# Mutating a nanobody against Csm2

The target is the CRISPR system Cms protein Csm2, from a Flavobacteriaceae bacterium.

Target sequence: MYKERPRQEREGKKDIQKEYFSQTYVHLLNLFADGVPLDKVYDDIAKFIKENHTMITTTQLRNIYSRVVDADSVQEVKMLRPNLVYIAARQGKEVEPIINLFNQLIKEINDEEQLKSFKKVMEAVVAYHKFYTSQTTKK

Starting nanobody, numbered sequentially along the chain: QVQLQESGGGLVQAGGSLRLSCAASGNTSSIGVMGWYRQAPGKEREFVAAILRSGIADYADSVKGRFTISRDNAKNTVYLQMNSLKPEDTAVYYCASGGKGYWGQGTQVTVSS

In silico complex, binder last:
Amino acid sequence: MYKERPRQEREGKKDIQKEYFSQTYVHLLNLFADGVPLDKVYDDIAKFIKENHTMITTTQLRNIYSRVVDADSVQEVKMLRPNLVYIAARQGKEVEPIINLFNQLIKEINDEEQLKSFKKVMEAVVAYHKFYTSQTTKK
Amino acid sequence: QVQLQESGGGLVQAGGSLRLSCAASGNTSSIGVMGWYRQAPGKEREFVAAILRSGIADYADSVKGRFTISRDNAKNTVYLQMNSLKPEDTAVYYCASGGKGYWGQGTQVTVSS
């Protein structure tokens, strides 16, 4: 427990929900609902990306985002899950935290509002990824 | 259209328990996320708990460990089991479906010290 606040360092088997989104995971698929604590949701996304952005390139992430945006139905977005696993495997890593989050969230999508929410979340992920990647290269 | 109806609110002594229910009716196919929110007098409505059809749930820190959300997808009903209630849990509790979806009318929970 105490190491989870500074983060459990088992890179391959993170519980992303509990570590990064303990109050906000369901909101990732419900972003347009009234009363959603949007600042908390976006802060949680930002922290997750800040700590994990080096494990996927901006180009890979934009390619995934483009495919998700082009999906017009729940069925179409679920059909992307094998591609996500394939992209992670090509990097020689079985664990890709950002891709793993996408895969988990897609499994939970049951309706169009959840799909719209997921697309909006991915927009934020792409933006924060570009931001934190640019911060890292300034060293 | 979907209608949400909460039940189970009331007056309870601190340390006590209540179980709220929220039944969805109408065109309920594919309701994905269901949740509970609360609003105390003079405060903004705040998130309490939400649950996916799979049963994955999130809780506000202030209720984690004391409240349990659950759902019965066949009945389109979501529940909130509230244990170890405190006076600060006093609020109107609202059931909501996901997105810009539907809200119930709310049920009053009052916890006396």

All structures and binding effects here are computed rather than measured.

Round 1. We mutate the binder's L to I at position 52, I to V at 56 and G to M at 99. In CDR2, L52 rests against target V26 and E108, and I56 against target Y25 and E108. In CDR3, G99's backbone hydrogen-bonds to target N30. Does this damage binding? Result: It does; predicted binding suffers badly. No reliable pose emerges, so contacts cannot explain why. The starting design remains the running best.

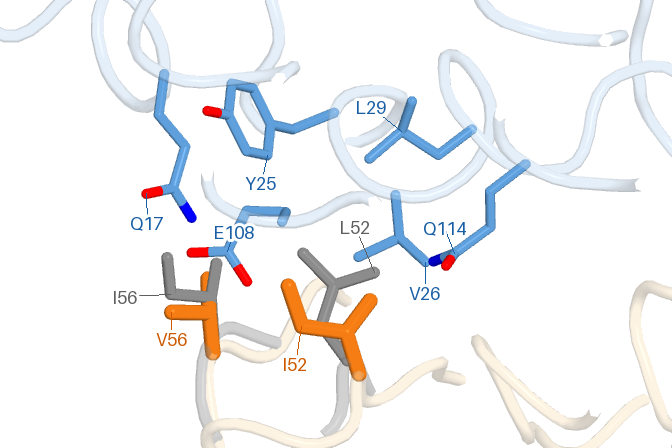
L to I at 52 and I to V at 56, overlaid on the earlier pose near target Y25, V26 and E108, with old side chains gray, new ones orange and target residues blue. Dashes in these pictures mark polar contacts in a single prediction; the text counts only contacts that most of the models share.

Round 2. Next come G to V at position 32, in CDR1, and G to I at 99. These glycines make backbone hydrogen bonds to target D111 and N30, respectively. What is the binding outcome? Result: Severely impaired predicted binding, with no trustworthy pose. Branched side chains may restrict backbone shapes that glycine allows. Neither mutation stays.

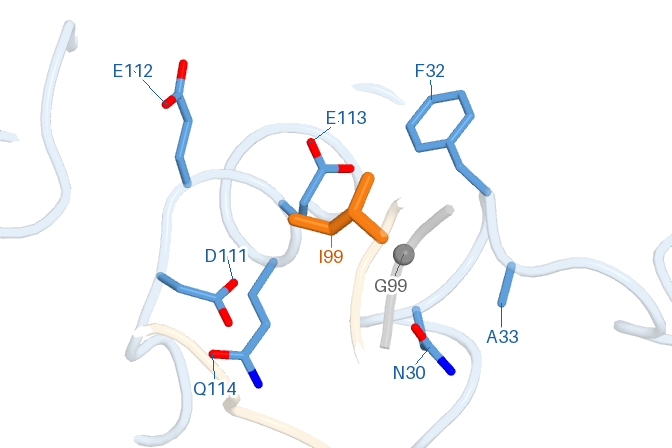
G to I at 99, overlaid on the earlier pose near target N30, A33 and E113.

Round 3. We try V to R at position 33 and K to E at 100. V33 contacts target V26, N30 and Q114, while K100 grazes target F32 and A33. Is this likely to hurt the interaction? Result: Yes, it is predicted to hurt greatly, and the pair is dropped. The binder's placement becomes uncertain; arginine may be too long for valine's space.

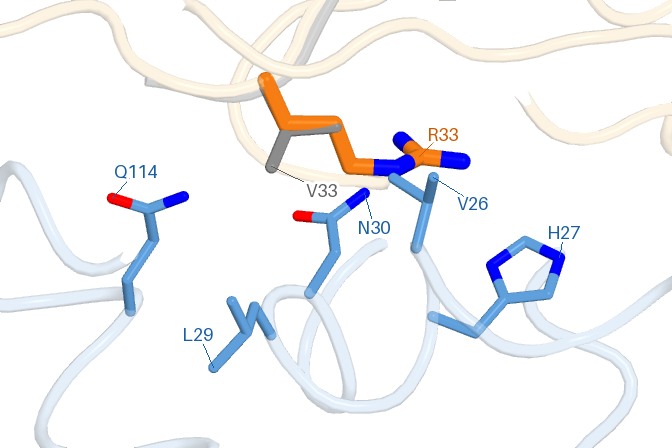
V to R at 33, overlaid on the earlier pose near target V26, N30 and Q114.

Round 4. The mutations are D to A at position 58 and G to L at 99. D58 hydrogen-bonds to target Q17 and the backbone of Y25 and V26, and touches Q23; G99 bonds to target N30. Could these give a tighter hold? Result: Yes, a tighter predicted hold, making this the running best. A58 sits against target V26, while L99 finds no lasting partner. Binder Y37 gains contact with target D34, and binder I56 with target Q17. Binder V33 loses target V26 and Q114, and binder D61 its bond to target Q23. Removing a charge beside hydrophobic V26 may outweigh the lost bonds, though neither mutation is tested alone.

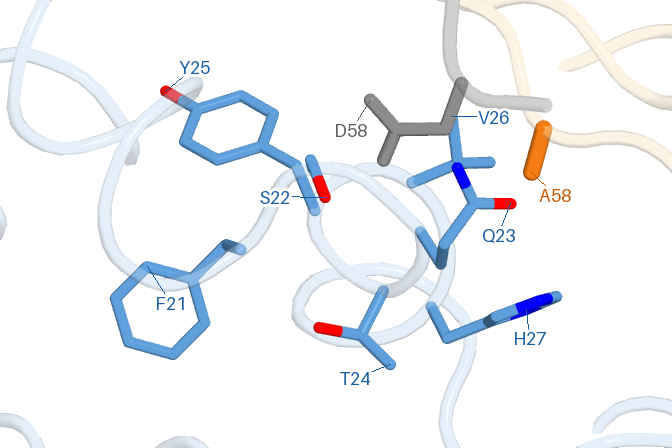
D to A at 58, with target Q23, Y25 and V26.

Round 5. We try I to L at position 56, A to N at 57 and G to F at 101. I56 lies against target Q17 and Y25, A57 brushes target V26, and G101 has no consistent contact. Does this damage binding? Result: It does; modelled binding falls sharply, and all three are discarded. Without a dependable pose, the cause stays open.

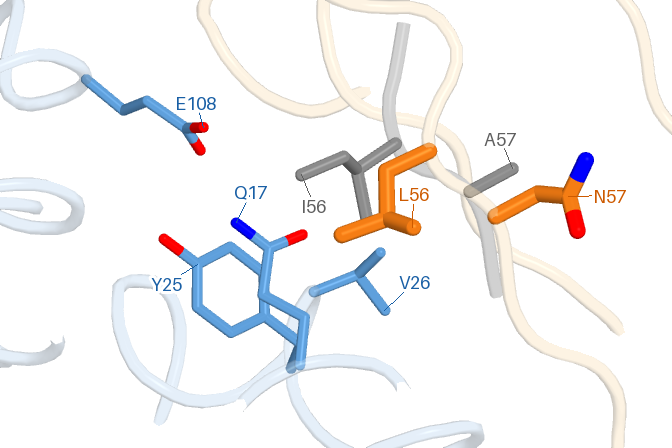
I to L at 56 and A to N at 57, with target Q17, Y25 and V26.

Round 6. Here we have L to F at position 52 and I to F at 56. L52 contacts target Y25, V26 and E108, and I56 contacts target Q17 and Y25. How does binding fare? Result: Greatly impaired in the prediction, with no clear placement. Two rigid rings may crowd the surface around target Y25. The running best stands.

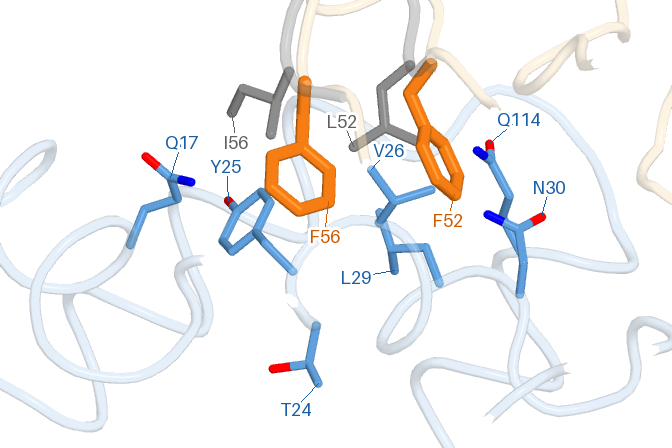
L to F at 52 and I to F at 56, overlaid on the earlier pose near target Q17, Y25 and V26.

Round 7. We mutate R to S at position 53 and L to F at 99. R53 leans on target N110, while L99 has no regular partner. Is this likely to hurt the interaction? Result: Yes, the predicted interaction weakens, so neither is kept. S53 hydrogen-bonds to target N110, and F99 meets target F32 and E113, with a backbone bond to the latter. These gains do not explain the decline, though arginine's packing may be missed.

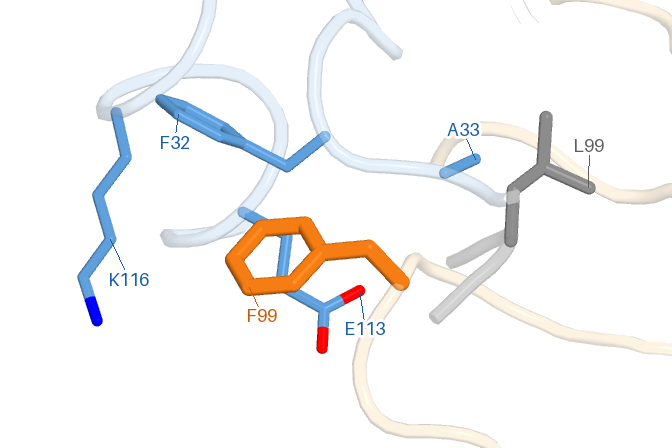
L to F at 99 near target F32 and E113, with the old binder overlaid on the new pose.

Round 8. Next are R to E at position 53 and Y to W at 59. R53 contacts target N110, and Y59 just reaches target Q23. Could these tighten the hold? Result: No, the predicted hold is far looser and the pose unresolved. Glutamate might be repelled by target E108 and D111, or tryptophan might fit poorly. Both are dropped.

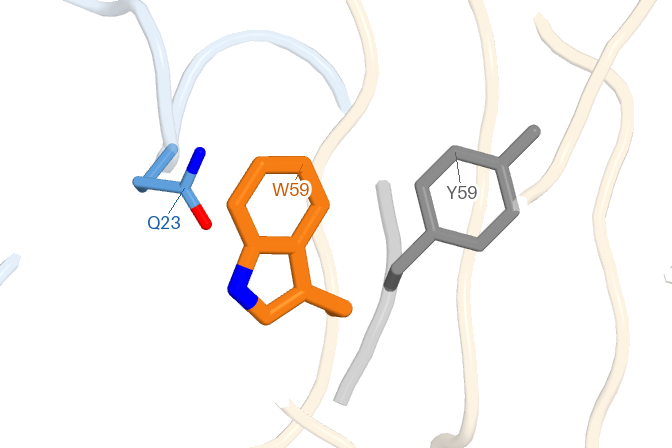
Y to W at 59, with target Q23.

Round 9. We pair L to F at position 52 with A to D at 58. L52 touches target Y25, V26 and E108, and A58 also touches V26. Does this damage binding? Result: It does; computed binding suffers heavily, and the running best stands. No credible pose forms. Extra bulk and a restored charge could both be unwelcome beside target V26.

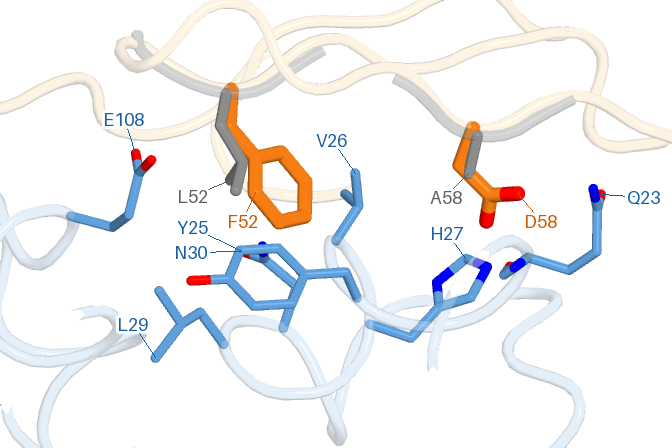
L to F at 52 and A to D at 58, overlaid on the earlier pose near target Y25 and V26.

Round 10. The mutations are L to W at position 52 and A to F at 57. L52 sits against target Y25, V26 and E108, while A57 skims V26. What happens to binding? Result: Strongly impaired predicted binding, so neither stays. The pose is uncertain, but the large rings plausibly keep CDR2 from seating.

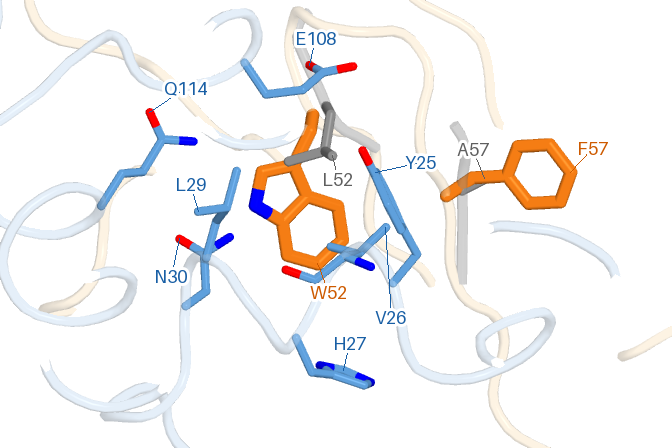
L to W at 52 and A to F at 57, overlaid on the earlier pose near target Y25, V26 and E108.

Round 11. We try V to Y at position 33 and L to N at 52. V33 contacts target N30, and L52 contacts target Y25, V26 and E108. Is this likely to hurt the interaction? Result: Yes, severely in the prediction, and the pair is rejected. There is no reliable pose to inspect. Tyrosine may be too large, and polar asparagine may replace leucine's hydrophobic surface poorly.

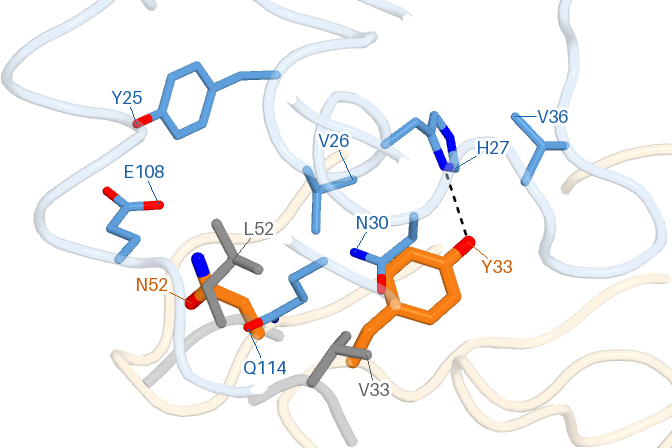
V to Y at 33 and L to N at 52, with target Y25, V26 and N30.

Round 12. We mutate L to H at position 52 and S to H at 54. L52 rests on target Y25, V26 and E108, and S54 hydrogen-bonds to that same glutamate. Could these give a tighter hold? Result: No, a looser modelled hold, and neither is kept. H52 touches target Y25 and bonds to E108, but H54 only grazes target Q104. The pose shifts: binder V33 and A50 gain target V26 and binder I56 gains target K18, while binder G32, V33 and R53 lose target D111, N30 and N110, respectively. The gains apparently fail to repay those losses.

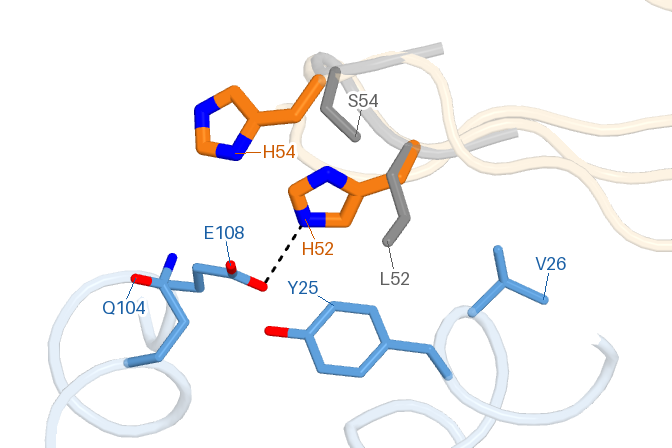
L to H at 52 and S to H at 54 near target Y25, Q104 and E108, with the old binder overlaid on the new pose.

Round 13. Next come L to R at position 52 and Y to Q at 59. L52 meets target Y25, V26 and E108, and Y59 brushes target Q23. Does this damage binding? Result: It does; predicted binding drops steeply, leaving no convincing pose. Arginine could in principle pair with target E108, but probably suits the neighbouring hydrophobic surface poorly. The running best stands.

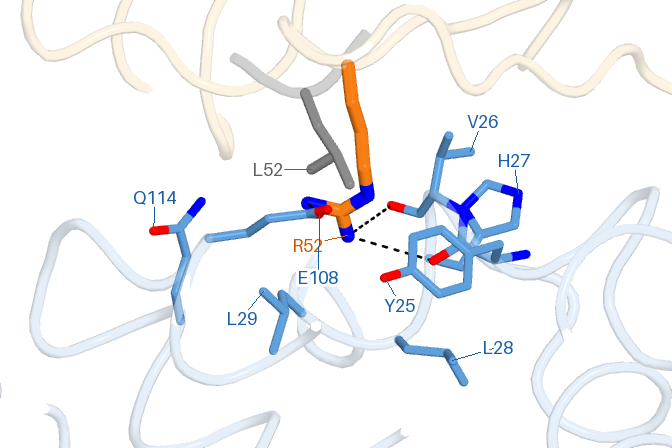
L to R at 52, with target Y25, V26 and E108.

Round 14. We try S to E at position 30 and L to G at 99. S30 lightly touches target N110 and D111, and L99 has no stable contact. What is the binding outcome? Result: Improved predicted binding, and both mutations enter the running best. E30 keeps the same light contacts, while G99 grazes target N30, A33 and E113. Binder V33 regains target Q114, and binder L52 reaches target L29. Better seating may account for the gain, since the mutated residues' own contacts explain little.

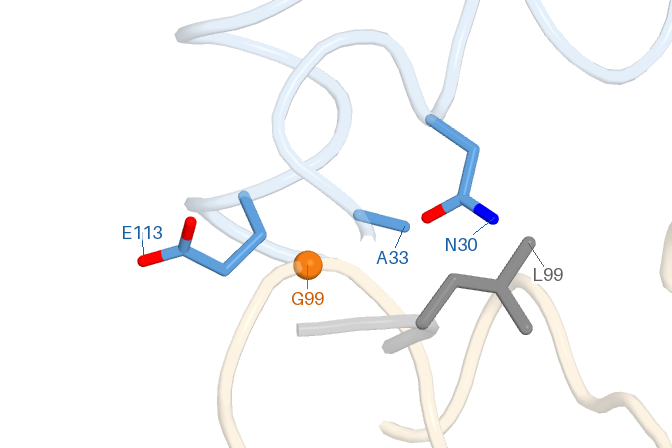
L to G at 99 near target N30, A33 and E113, with the old binder overlaid on the new pose.

Round 15. The mutations are V to K at position 33 and G to M at 99. V33 contacts target N30 and Q114, while G99 skims target N30, A33 and E113. Is this likely to hurt the interaction? Result: Yes, the predicted loss is large, and both are dropped. The pose is unresolved, but as in round 3, a long, charged residue may not fit at 33.

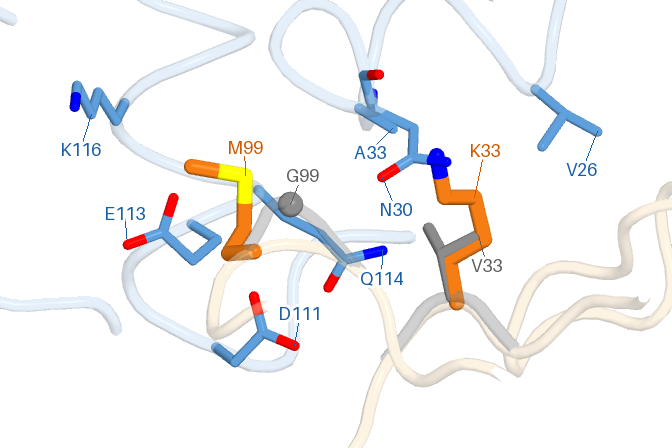
V to K at 33 and G to M at 99, overlaid on the earlier pose near target N30, A33 and Q114.

Round 16. We combine V to T at position 33, G to L at 99 and K to R at 100. V33 contacts target N30 and Q114, G99 brushes target N30, A33 and E113, and K100 lies near the like-charged target K116. Could these tighten the hold? Result: Yes, a tighter predicted hold, and all three join the running best. T33 hydrogen-bonds to target N30 and Q114, L99 rests on target A33, and R100 grazes target E113, though binder L52 loses target L29. Threonine keeps valine's shape while offering a hydroxyl to two amides. That may help, as may reduced repulsion at 100, but the contributions cannot be separated.

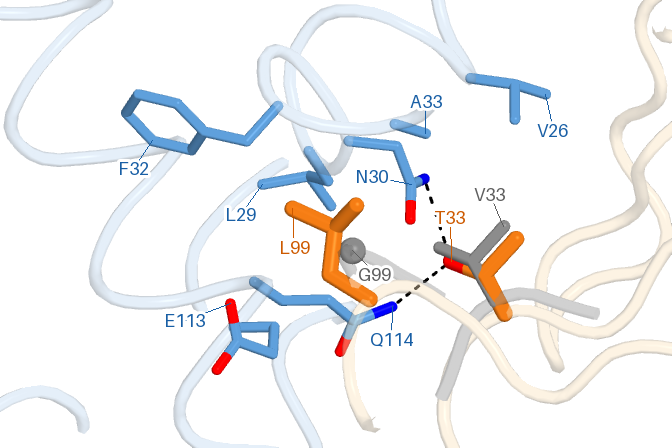
V to T at 33 and G to L at 99, with target N30, A33 and Q114.

Round 17. We try I to S at position 56 and L to G at 99. I56 lies against target Q17 and Y25, and L99 against target A33. Does this damage binding? Result: It does; predicted binding suffers greatly, and neither stays. S56 bonds to target Q17 and still touches Y25. G99's backbone bonds to target N30, while binder T33 loses its bond there. The new bonds seem a poor trade for hydrophobic packing.

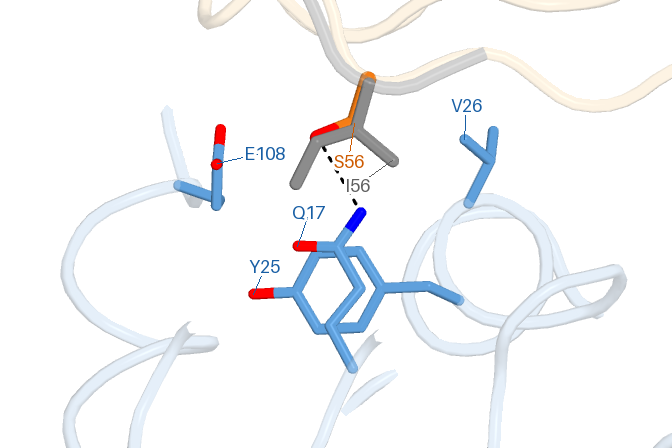
I to S at 56, with target Q17 and Y25.

Round 18. We mutate E to G at position 30, T to I at 33 and I to S at 56. E30 grazes target N110 and D111, T33 bonds to target N30 and Q114, and I56 contacts target Q17 and Y25. How does binding fare? Result: Severely impaired in the prediction, so the running best stands. G30 keeps the faint contacts, I33 touches target V26 and N30 without hydrogen bonds, and S56 bonds to target E108. Losing the hydroxyl at 33 and the bulk at 56 may both matter.

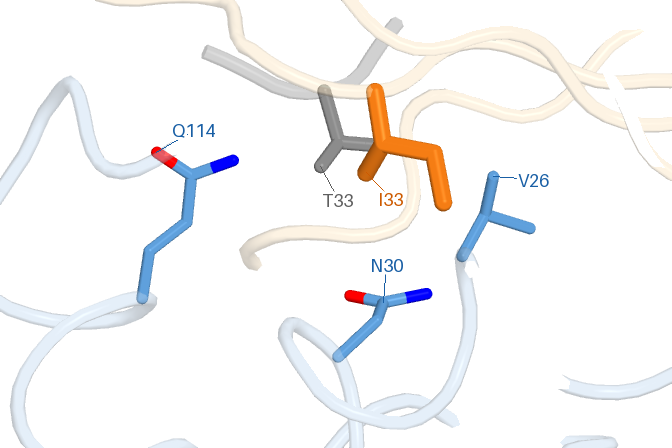
T to I at 33, with target V26, N30 and Q114.

The overall best comes from round 16, with a confidently modelled interface and far better predicted binding than the start. It carries S to E at 30, V to T at 33, D to A at 58, G to L at 99 and K to R at 100.

Final sequence: QVQLQESGGGLVQAGGSLRLSCAASGNTSEIGTMGWYRQAPGKEREFVAAILRSGIAAYADSVKGRFTISRDNAKNTVYLQMNSLKPEDTAVYYCASGLRGYWGQGTQVTVSS

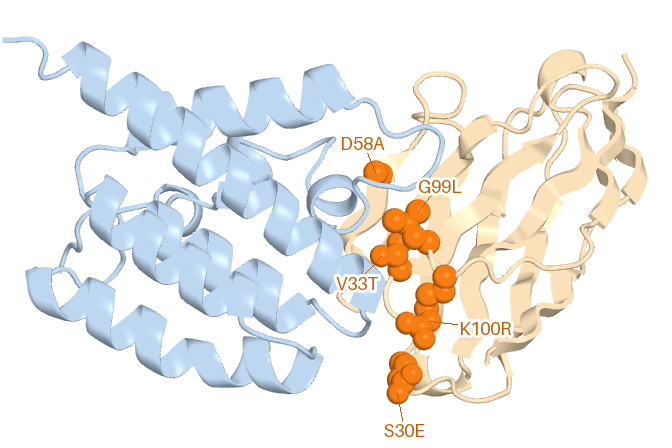
The final complex, with the target pale blue, the binder pale orange and side chains that differ from the start as orange spheres.

So what does Csm2 want? The predictions favor aliphatic side chains around target Y25 and V26: leucine at binder position 52, isoleucine at 56 and a small alanine at 58. Beside that patch they favor polar partners, with binder T33 bonding to target N30 and Q114, binder S54 to target E108, and binder G32's backbone to target D111, while binder R53 rests on target N110. Framework aromatics F47 and Y37 add contacts with target H27 and D34. Position 99 is less settled, since both glycine and leucine appear in improved designs.

The predictions disfavor variants that replace L52 or I56, swap out R53, or put a long or aromatic residue at 33, although each such mutation comes with others. They also suggest that a new hydrogen bond is a poor bargain here when it costs well-fitted packing.